Interviewer: What chemical problem does this site on the phage portal protein pose?

Designer: The antibody must cover a tryptophan and nearby leucines on a largely helical surface, while satisfying a glutamate and backbone groups that would otherwise bond with water. All structures and binding changes here come from computation, not measurement.

Interviewer: The target is: MVSGLKAFLKQNKKGEETKDVLLPSFEEPVKIRVLSAREADLINDRCFVNKPGRNGRQERVFDGVKYNREICIASIVVPDLNDKELQDSYGTMGASELFGTMFNWGESALILEAVTELSGINQTFQDKVDEAKN

The starting antibody Fv is: VH: QITLKESGPTLVKPTQTLTLTCTVSGFSVSTYGVNWIRQPPGKALEWLGVIFLAGFKFYNAAFMSRLTITKDNSKNQVVLTMNNMDPVDTATYYCARMSPVDNDKPKDYWGQGTLVTVSS VL: DIQMTQSPSSLSASVGDRVTITCKASQDVYRHLAWYQQKPGKAPKLLIYDASNRATGVPDRFSGSGYGTDFTFTISSLQPEDIATYFCQQQREPLLTFGQGTKLEIK

Structure prediction before any mutation:
Amino acid sequence: MVSGLKAFLKQNKKGEETKDVLLPSFEEPVKIRVLSAREADLINDRCFVNKPGRNGRQERVFDGVKYNREICIASIVVPDLNDKELQDSYGTMGASELFGTMFNWGESALILEAVTELSGINQTFQDKVDEAKN
Amino acid sequence: QITLKESGPTLVKPTQTLTLTCTVSGFSVSTYGVNWIRQPPGKALEWLGVIFLAGFKFYNAAFMSRLTITKDNSKNQVVLTMNNMDPVDTATYYCARMSPVDNDKPKDYWGQGTLVTVSS
Amino acid sequence: DIQMTQSPSSLSASVGDRVTITCKASQDVYRHLAWYQQKPGKAPKLLIYDASNRATGVPDRFSGSGYGTDFTFTISSLQPEDIATYFCQQQREPLLTFGQGTKLEIK
């Protein structure tokens, strides 16, 4: 057993946690992984857009719909959304278009529910943004 | 045998709060999401919202300021609460399991619906 | 919001006729389009999902086609029990919008 600071060295970090999500349209589950705090922060930061506020001043507005999509796409490890054969079978280019074509909204919401639980993402922040737009 | 049944008042006065209960049998609300949909007389269906297995909720933006969906896993019930009712909210209200898969193909299960009339 | 527009709003046809109903989305919904049947006094019933796939127990005379914004629902040989209102629903994003419906009657 390692102890103290040595327990937190990169080589002693446990492997990534995953979870299977069974979706109605597919015989095999989708496999998701835990997002790191760094990954979640980077996704969060790129989901702000500038919009005109009151009196014409620019206002940064959080795009919760984009955020929800981005965390799902980043979390999925199986199937590989970057696989060319998979993208071609749906007539799409890139992981974002594939995700939207492959899964209907109900299925994407099930993935989102699983990702937020597995990665400990706070529903309260998402609720505030999604309730404004959903 | 899978069933959903809506229950609650059939007459509500303007400004009052509507509370409808969907009682589910044949599956658990802890394993499938439940939707609320309404249909004003002679008009299109309107999706109101959904509560998923772990309690994750989505609402129609037009109603989200006055709409709440909750559930009780132990009673196998889903509850719709809608504040500040108006005569335009008169409709048949349905709860439904709109899961795309049962066996090999998607199948929806709907309650029979309950007509809620909003008038003085 | 994605708006769904159906045509026609009502239709009268004879037993054995081929019936066609169309649905247009205001935005691309890919294949995330469902068709429902609602008989008088009853809850809706899913007939077609993902634009073209029949749901459990749906007879072969019901079919759907389309992708993106333009969708077609067909009854190949109308039967007396097909008296109903038919409507589409997009399943790409909330509001999960329904079409206004097409009321089908038998001559």
């Amino acid at each position: 057993m390692v102890s103290g600071l040595k327990a937190f060295l990169k080589q002693n970090k446990k492997g990534e946690e995953t979870k299977d999500v069974l979706l109605p349209s597919f015989e095999e589950p989708v496999k998701i992984r835990v997002l790191s705090a760094r990954e979640a922060d980077l996704i969060n930061d790129r989901c702000f857009v500038n919009k005109p506020g009151r009196n014409g001043r620019q206002e940064r507005v959080f795009d919760g719909v984009k955020y929800n999509r981005e965390i799902c796409i980043a979390s999925i490890v199986v199937p590989d959304l970057n696989d060319k054969e998979l993208q071609d079978s749906y007539g799409t280019m890139g992981a974002s278009e594939l995700f939207g074509t492959m899964f209907n909204w109900g299925e994407s919401a099930l993935i989102l529910e699983a990702v937020t639980e597995l990665s400990g993402i706070n529903q309260t922040f998402q609720d505030k943004v999604d309730e404004a737009k959903n | 045998q899978i069933t959903l049944k809506e229950s609650g008042p059939t007459l509500v006065k303007p400004t009052q709060t509507l509370t409808l209960t969907c009682t589910v049998s044949g599956f658990s609300v802890s394993t499938y999401g439940v939707n609320w949909i309404r249909q004003p007389p002679g008009k299109a269906l309107e999706w109101l919202g959904v509560i998923f297995l772990a309690g994750f909720k989505f609402y129609n933006a037009a109603f989200m300021s006055r709409l709440t969906i909750t559930k009780d896993n132990s009673k196998n019930q889903v509850v719709l609460t809608m504040n500040n009712m108006d005569p335009v909210d008169t409709a048949t209200y349905y709860c439904a399991r709109m899961s795309p898969v049962d066996n090999d193909k998607p199948k929806d299960y709907w309650g029979q619906g309950t007509l809620v009339t909003v008038s003085s | 919001d994605i708006q769904m527009t159906q045509s026609p709003s009502s239709l009268s046809a004879s037993v054995g006729d081929r019936v066609t109903i169309t649905c247009k989305a205001s935005q691309d919904v890919y294949r995330h389009l469902a068709w429902y049947q609602q008989k008088p006094g009853k809850a809706p019933k899913l007939l077609i999902y993902d634009a073209s796939n029949r749901a459990t127990g749906v007879p072969d005379r019901f079919s759907g086609s389309g992708y993106g914004t333009d969708f077609t629902f067909t009854i190949s040989s109308l039967q007396p029990e097909d008296i109903a209102t038919y409507f589409c629903q997009q399943q790409r994003e909330p509001l999960l919008t329904f079409g206004q419906g097409t009321k089908l009657e038998i001559k």

Numbering runs sequentially along each chain; HC marks the heavy chain and LC the light. Does combining HC Phe56 to Tyr with LC His32 to Ser, Glu93 to Tyr and Pro94 to Ile reduce affinity?

Designer: Yes, predicted affinity decreases, so the starting design remains the template, our best so far. There, LC His32 hydrogen-bonds to the backbone of target Gly100, Thr101 and Phe103, and LC Pro94 rests against target Trp105. Serine may be too short for those bonds, but the candidate has no reliable pose to check.

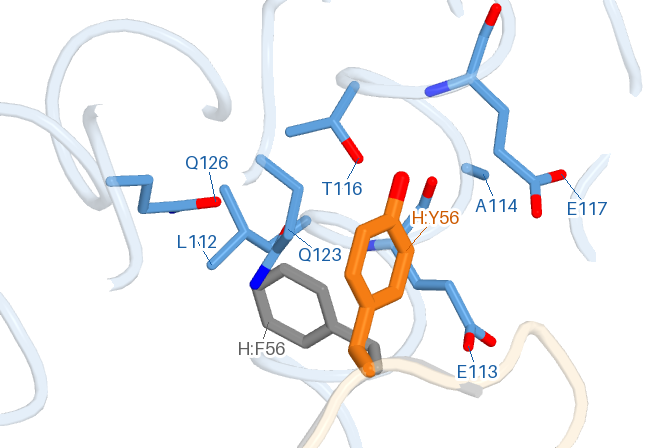
HC Phe56 to Tyr near target Leu112 and Glu113, on the template's pose, with the old side chain gray, the new orange and target residues blue. Dashes in these pictures mark polar contacts in a single prediction; some don't hold up in repeat predictions, and the text doesn't count them.

Interviewer: In which direction do HC Gly55 to Gln and Phe56 to Ile, with LC Pro94 to Leu and Leu96 to Lys, push binding?

Designer: Downward, by prediction. In the template, both LC positions cradle target Trp105. The new geometry is uncertain, but burying lysine's charge there could be costly.

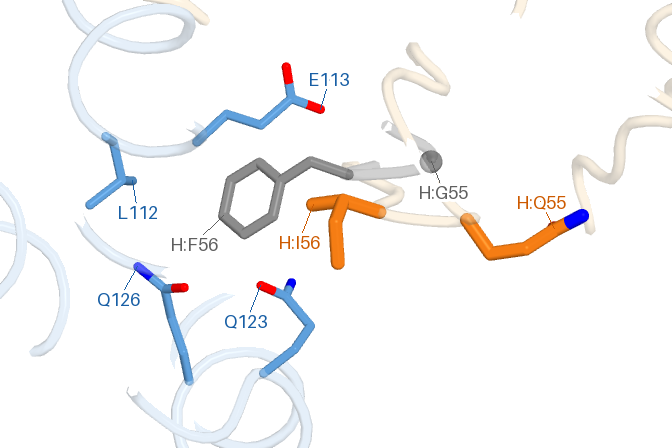
HC Phe56 to Ile and Gly55 to Gln, on the template's pose, near target Leu112 and Glu113.

Interviewer: Briefly: HC Ala54 to Leu, Ser99 to Phe, Pro100 to His and Asn103 to Asp, and binding?

Designer: Predicted binding improves, and this becomes the template. HC Leu54 keeps the backbone hydrogen bond to target Glu113 and also reaches Glu117. HC positions 99 and 100 previously just grazed target Pro24; now the phenylalanine meets target Trp105 and Gly106, and the histidine target Leu110. HC Asp103 makes no lasting contact. Broader packing plausibly helps, though no mutation is isolated.

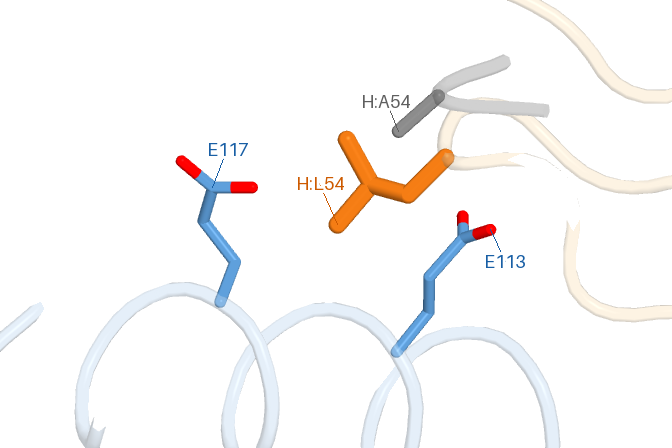
HC Ala54 to Leu beside target Glu113 and Glu117.

Interviewer: Could you tell me how binding shifts, if at all, with HC Leu53 to Val and Tyr59 to Trp, plus LC His32 to Thr?

Designer: It shifts sharply downward in the prediction, with no dependable pose. In the template, HC Leu53 lies against target Glu113, while HC Tyr59 only brushes target Lys133. Shorter, branched side chains might loosen that packing and forfeit LC His32's hydrogen bonds.

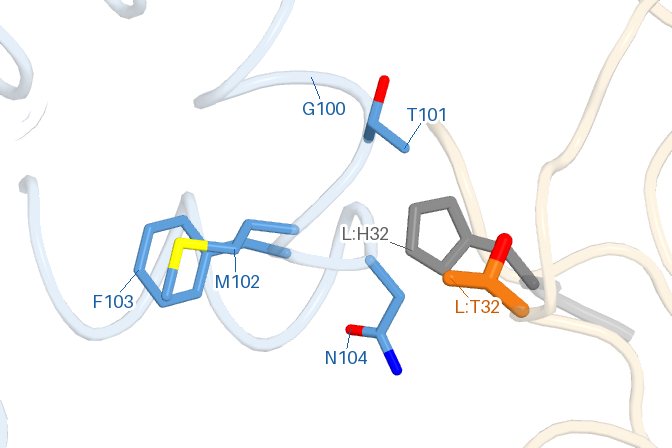
LC His32 to Thr, on the template's pose, beside target Gly100 through Asn104.

Interviewer: What's the verdict on HC Tyr59 to Leu with LC Tyr30 to Phe, Arg31 to Leu and Leu96 to Phe?

Designer: Unfavorable: much weaker predicted binding. The template's LC Arg31 hydrogen-bonds to target Met102's backbone, which a leucine side chain cannot do, and LC Phe96 might crowd target Trp105. Without a trustworthy pose, both explanations remain guesses.

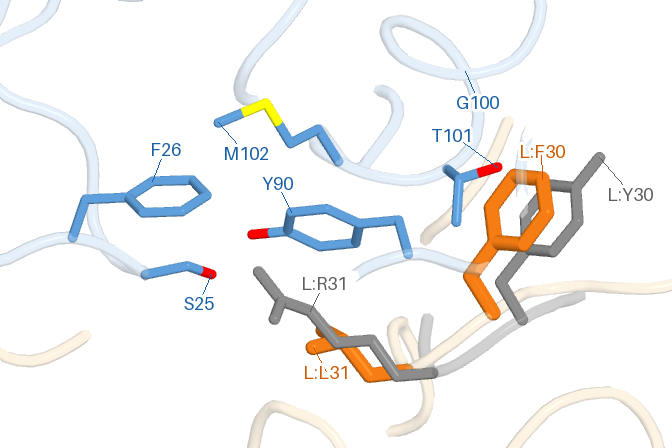
LC Tyr30 to Phe and Arg31 to Leu, on the template's pose, near target Gly100, Thr101 and Met102.

Interviewer: Do HC Leu53 to Phe and Val101 to Ile, with LC His32 to Pro and Tyr49 to Asp, reduce affinity?

Designer: Yes, computed affinity falls steeply, and the candidate's placement is unresolved. Proline cannot donate LC His32's hydrogen bonds and may distort the loop, while the aspartate would put charge near nonpolar target Pro24.

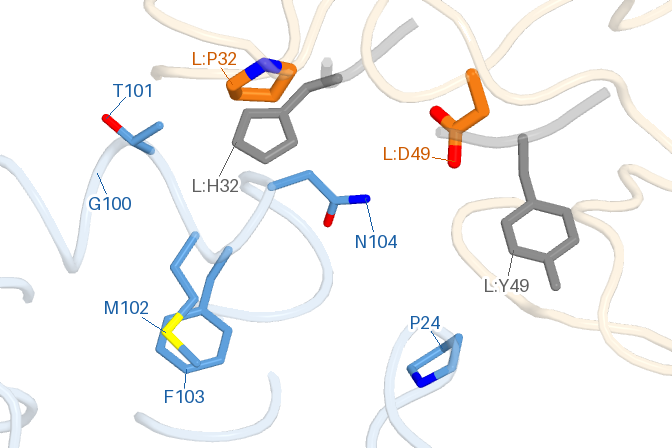
LC His32 to Pro and Tyr49 to Asp, with target Pro24 and Gly100 through Asn104.

Interviewer: Which way do HC Gly33 to Glu, Phe56 to Leu and Val101 to Leu push binding?

Designer: Upward, the model says, making this the template. HC Glu33 reaches target Trp105, where glycine had no steady contact. HC Leu56 retains packing against target Leu112 and Glu113 and adds a backbone hydrogen bond to the latter, while HC Leu101 stays on target Pro24. HC Trp47, Val50 and Phe58 lose their packing on target Trp105, so the gain may reflect a resettled interface.

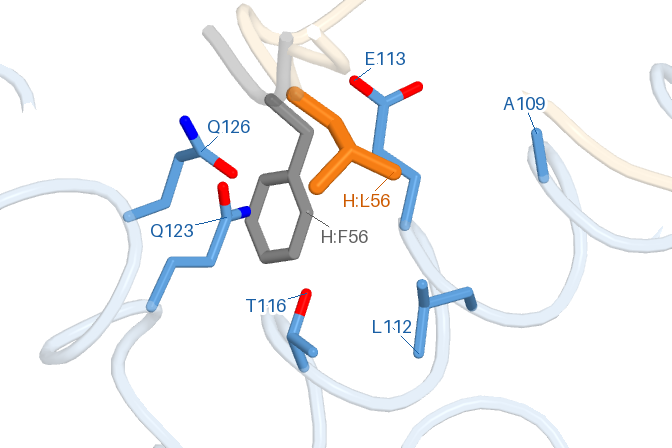
HC Phe56 to Leu near target Leu112, Glu113 and Gln123.

Interviewer: In short: HC Phe52 to Leu and Leu56 to Thr, plus LC Tyr30 to Phe?

Designer: They impair predicted binding. HC position 52 gives up target Trp105, Gly106 and Leu110. HC Thr56 adds a hydrogen bond to target Glu113 but loses Leu112 and Gln123, while LC Phe30 keeps tyrosine's contacts. Other HC residues return to target Trp105, apparently without repaying the lost nonpolar cover.

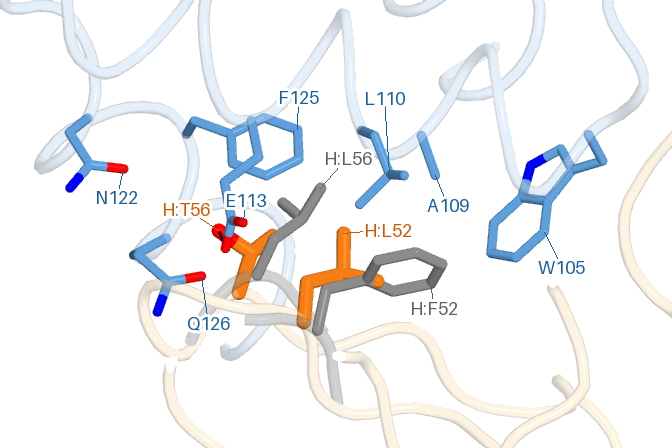
HC Leu56 to Thr and Phe52 to Leu near target Trp105, Ala109, Leu110 and Glu113.

Interviewer: How does binding shift, if at all, with HC Val50 to Leu, Leu54 to Ser and Asp102 to Pro, plus LC Arg31 to Ser?

Designer: Far downward, as modelled, leaving no credible pose. The small serines may surrender HC Leu54's packing against target Glu113 and LC Arg31's hydrogen bond, which in this template goes to target Thr101's backbone.

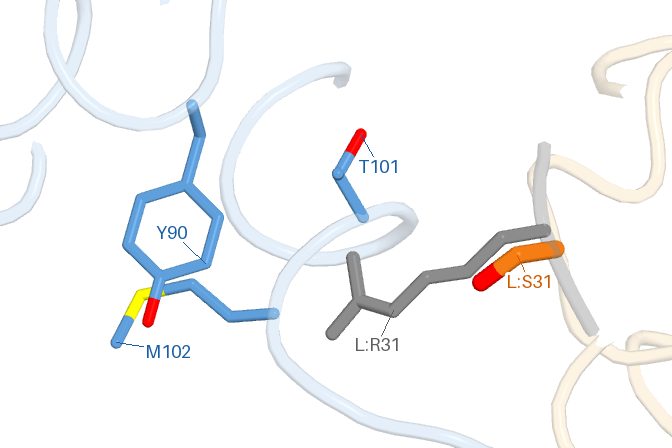
LC Arg31 to Ser, on the template's pose, near target Tyr90, Thr101 and Met102.

Interviewer: What's the verdict on HC Asp102 to His and Pro106 to Glu, with LC Leu95 to Ser?

Designer: Favorable: stronger predicted binding, and a new template. Their own contacts don't explain it: HC position 102 still only skims target Pro24, and the others have no steady partner. The effect may be indirect. HC Val50 and Phe58 regain target Trp105 as HC Glu33 leaves it, and HC Leu56 trades target Gln123 for Phe125.

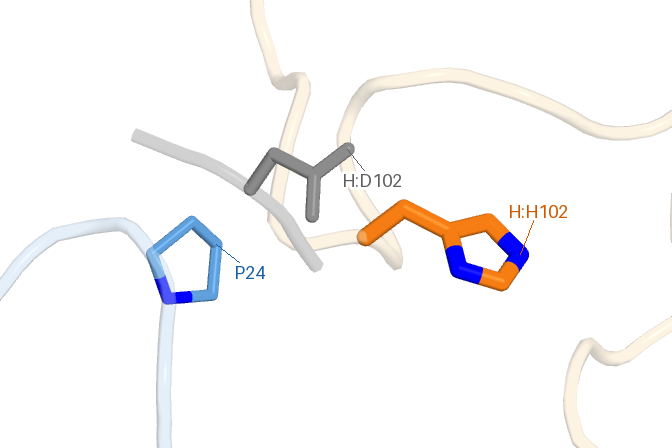
HC Asp102 to His near target Pro24, with the earlier binder overlaid on the candidate's pose.

Interviewer: Does HC Phe58 to Leu, with LC His32 to Asn, Gln91 to Ser and Leu96 to Phe, reduce affinity?

Designer: Yes, expected affinity drops greatly. The template's HC Phe58 spans target Trp105, Leu112 and Phe125, which leucine may not manage. LC Gln91 bonds to target Trp105 backbone to backbone, so serine could in principle preserve that. With no convincing pose, the cause stays open.

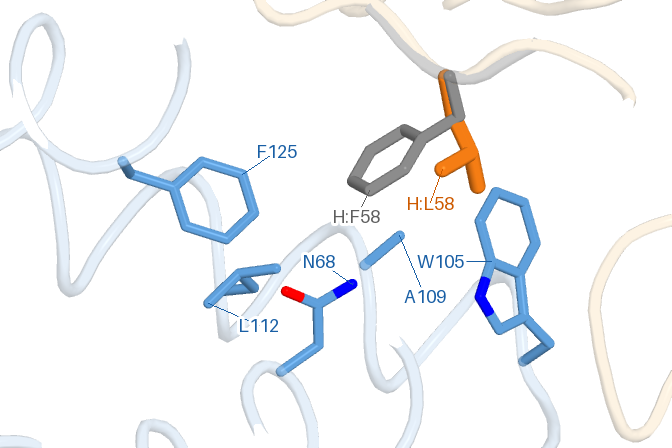
HC Phe58 to Leu, on the template's pose, among target Trp105, Leu112 and Phe125.

Interviewer: Where do HC His102 to Lys and Asp103 to Pro, with LC Arg31 to Asn, push binding?

Designer: Downward, by computation. None of these positions grips the target in template or candidate, so direct contacts explain little. HC Leu56 loses target Phe125, perhaps through a shift in fit.

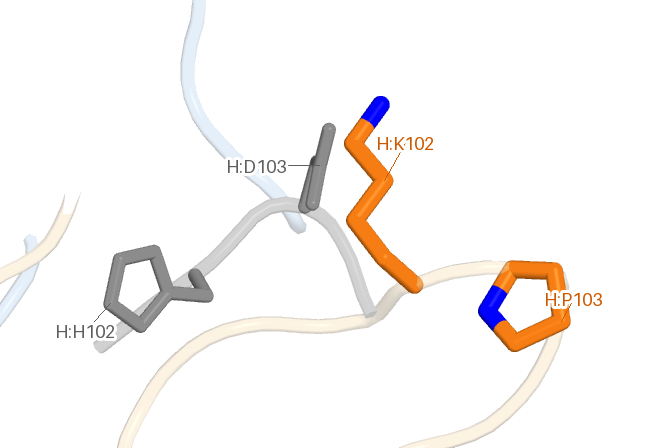
HC His102 to Lys and Asp103 to Pro, on the candidate's pose, with no target residue near enough to draw.

Interviewer: Briefly: HC Phe52 to Leu, Phe58 to Tyr and Leu101 to Trp?

Designer: They severely impair predicted binding, and no pose is reliable. Both template phenylalanines touch target Trp105, and HC Leu101 sits against target Gly106. Removing a ring, burying a hydroxyl or forcing in tryptophan could each spoil that fit.

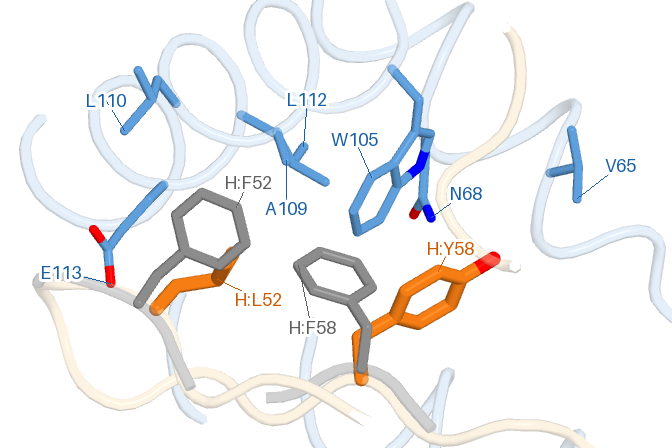
HC Phe52 to Leu and Phe58 to Tyr, on the template's pose, near target Trp105, Ala109 and Leu112.

Interviewer: Can you say how binding shifts, if at all, with HC Val50 to Leu, Phe52 to Tyr and Leu56 to Ile?

Designer: The predicted shift is steeply downward. HC Leu50 hardly reaches target Trp105, where valine packed, and HC Tyr52 keeps target Ala109 but loses Trp105 and Leu110. HC Ile56 touches target Leu112 and Thr116 but loses Phe125 and the bond to Glu113. These mutations are conservative, which suggests that exact shape matters here.

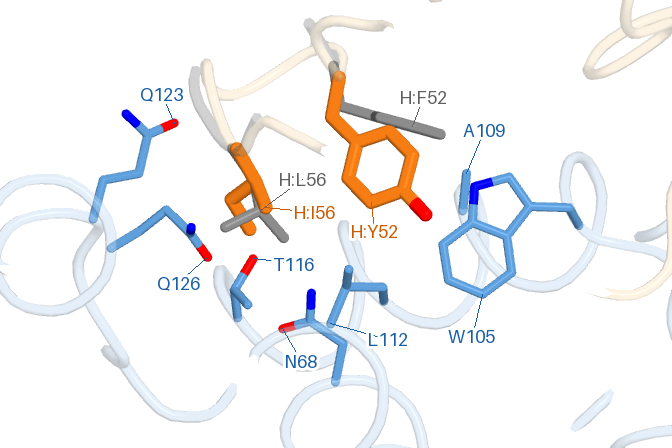
HC Phe52 to Tyr and Leu56 to Ile, on the candidate's pose, near target Trp105, Ala109 and Leu112.

Interviewer: Which design is best overall?

Designer: The current template, predicted to bind far better than the start, with moderate confidence in its interface. It carries HC Glu33, Leu54, Leu56, Phe99, His100, Leu101, His102, Asp103 and Glu106, plus LC Ser95.

Its sequence is: VH: QITLKESGPTLVKPTQTLTLTCTVSGFSVSTYEVNWIRQPPGKALEWLGVIFLLGLKFYNAAFMSRLTITKDNSKNQVVLTMNNMDPVDTATYYCARMFHLHDDKEKDYWGQGTLVTVSS VL: DIQMTQSPSSLSASVGDRVTITCKASQDVYRHLAWYQQKPGKAPKLLIYDASNRATGVPDRFSGSGYGTDFTFTISSLQPEDIATYFCQQQREPSLTFGQGTKLEIK

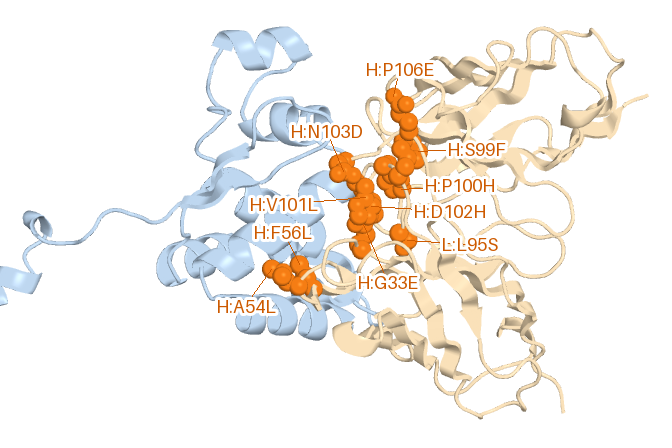
The final complex, target pale blue and binder pale orange, with side chains that differ from the start as orange spheres.

Interviewer: What does this target want from a binder?

Designer: The predictions favor a nonpolar enclosure for target Trp105: phenylalanines at HC 52 and 58, supported by HC Val50 and LC Pro94 and Leu96. They favor leucines at HC 53, 54 and 56, packing along the helix while their loop's backbone hydrogen-bonds to target Glu113. LC His32's side chain and LC Gln91's backbone supply hydrogen bonds to the target's backbone.

They argue against replacing LC His32 or HC Phe52 and Phe58, enlarging HC Val50, adding charge or bulk at LC 96, and placing isoleucine or threonine at HC 56. Every candidate combines mutations, so each preference remains an inference.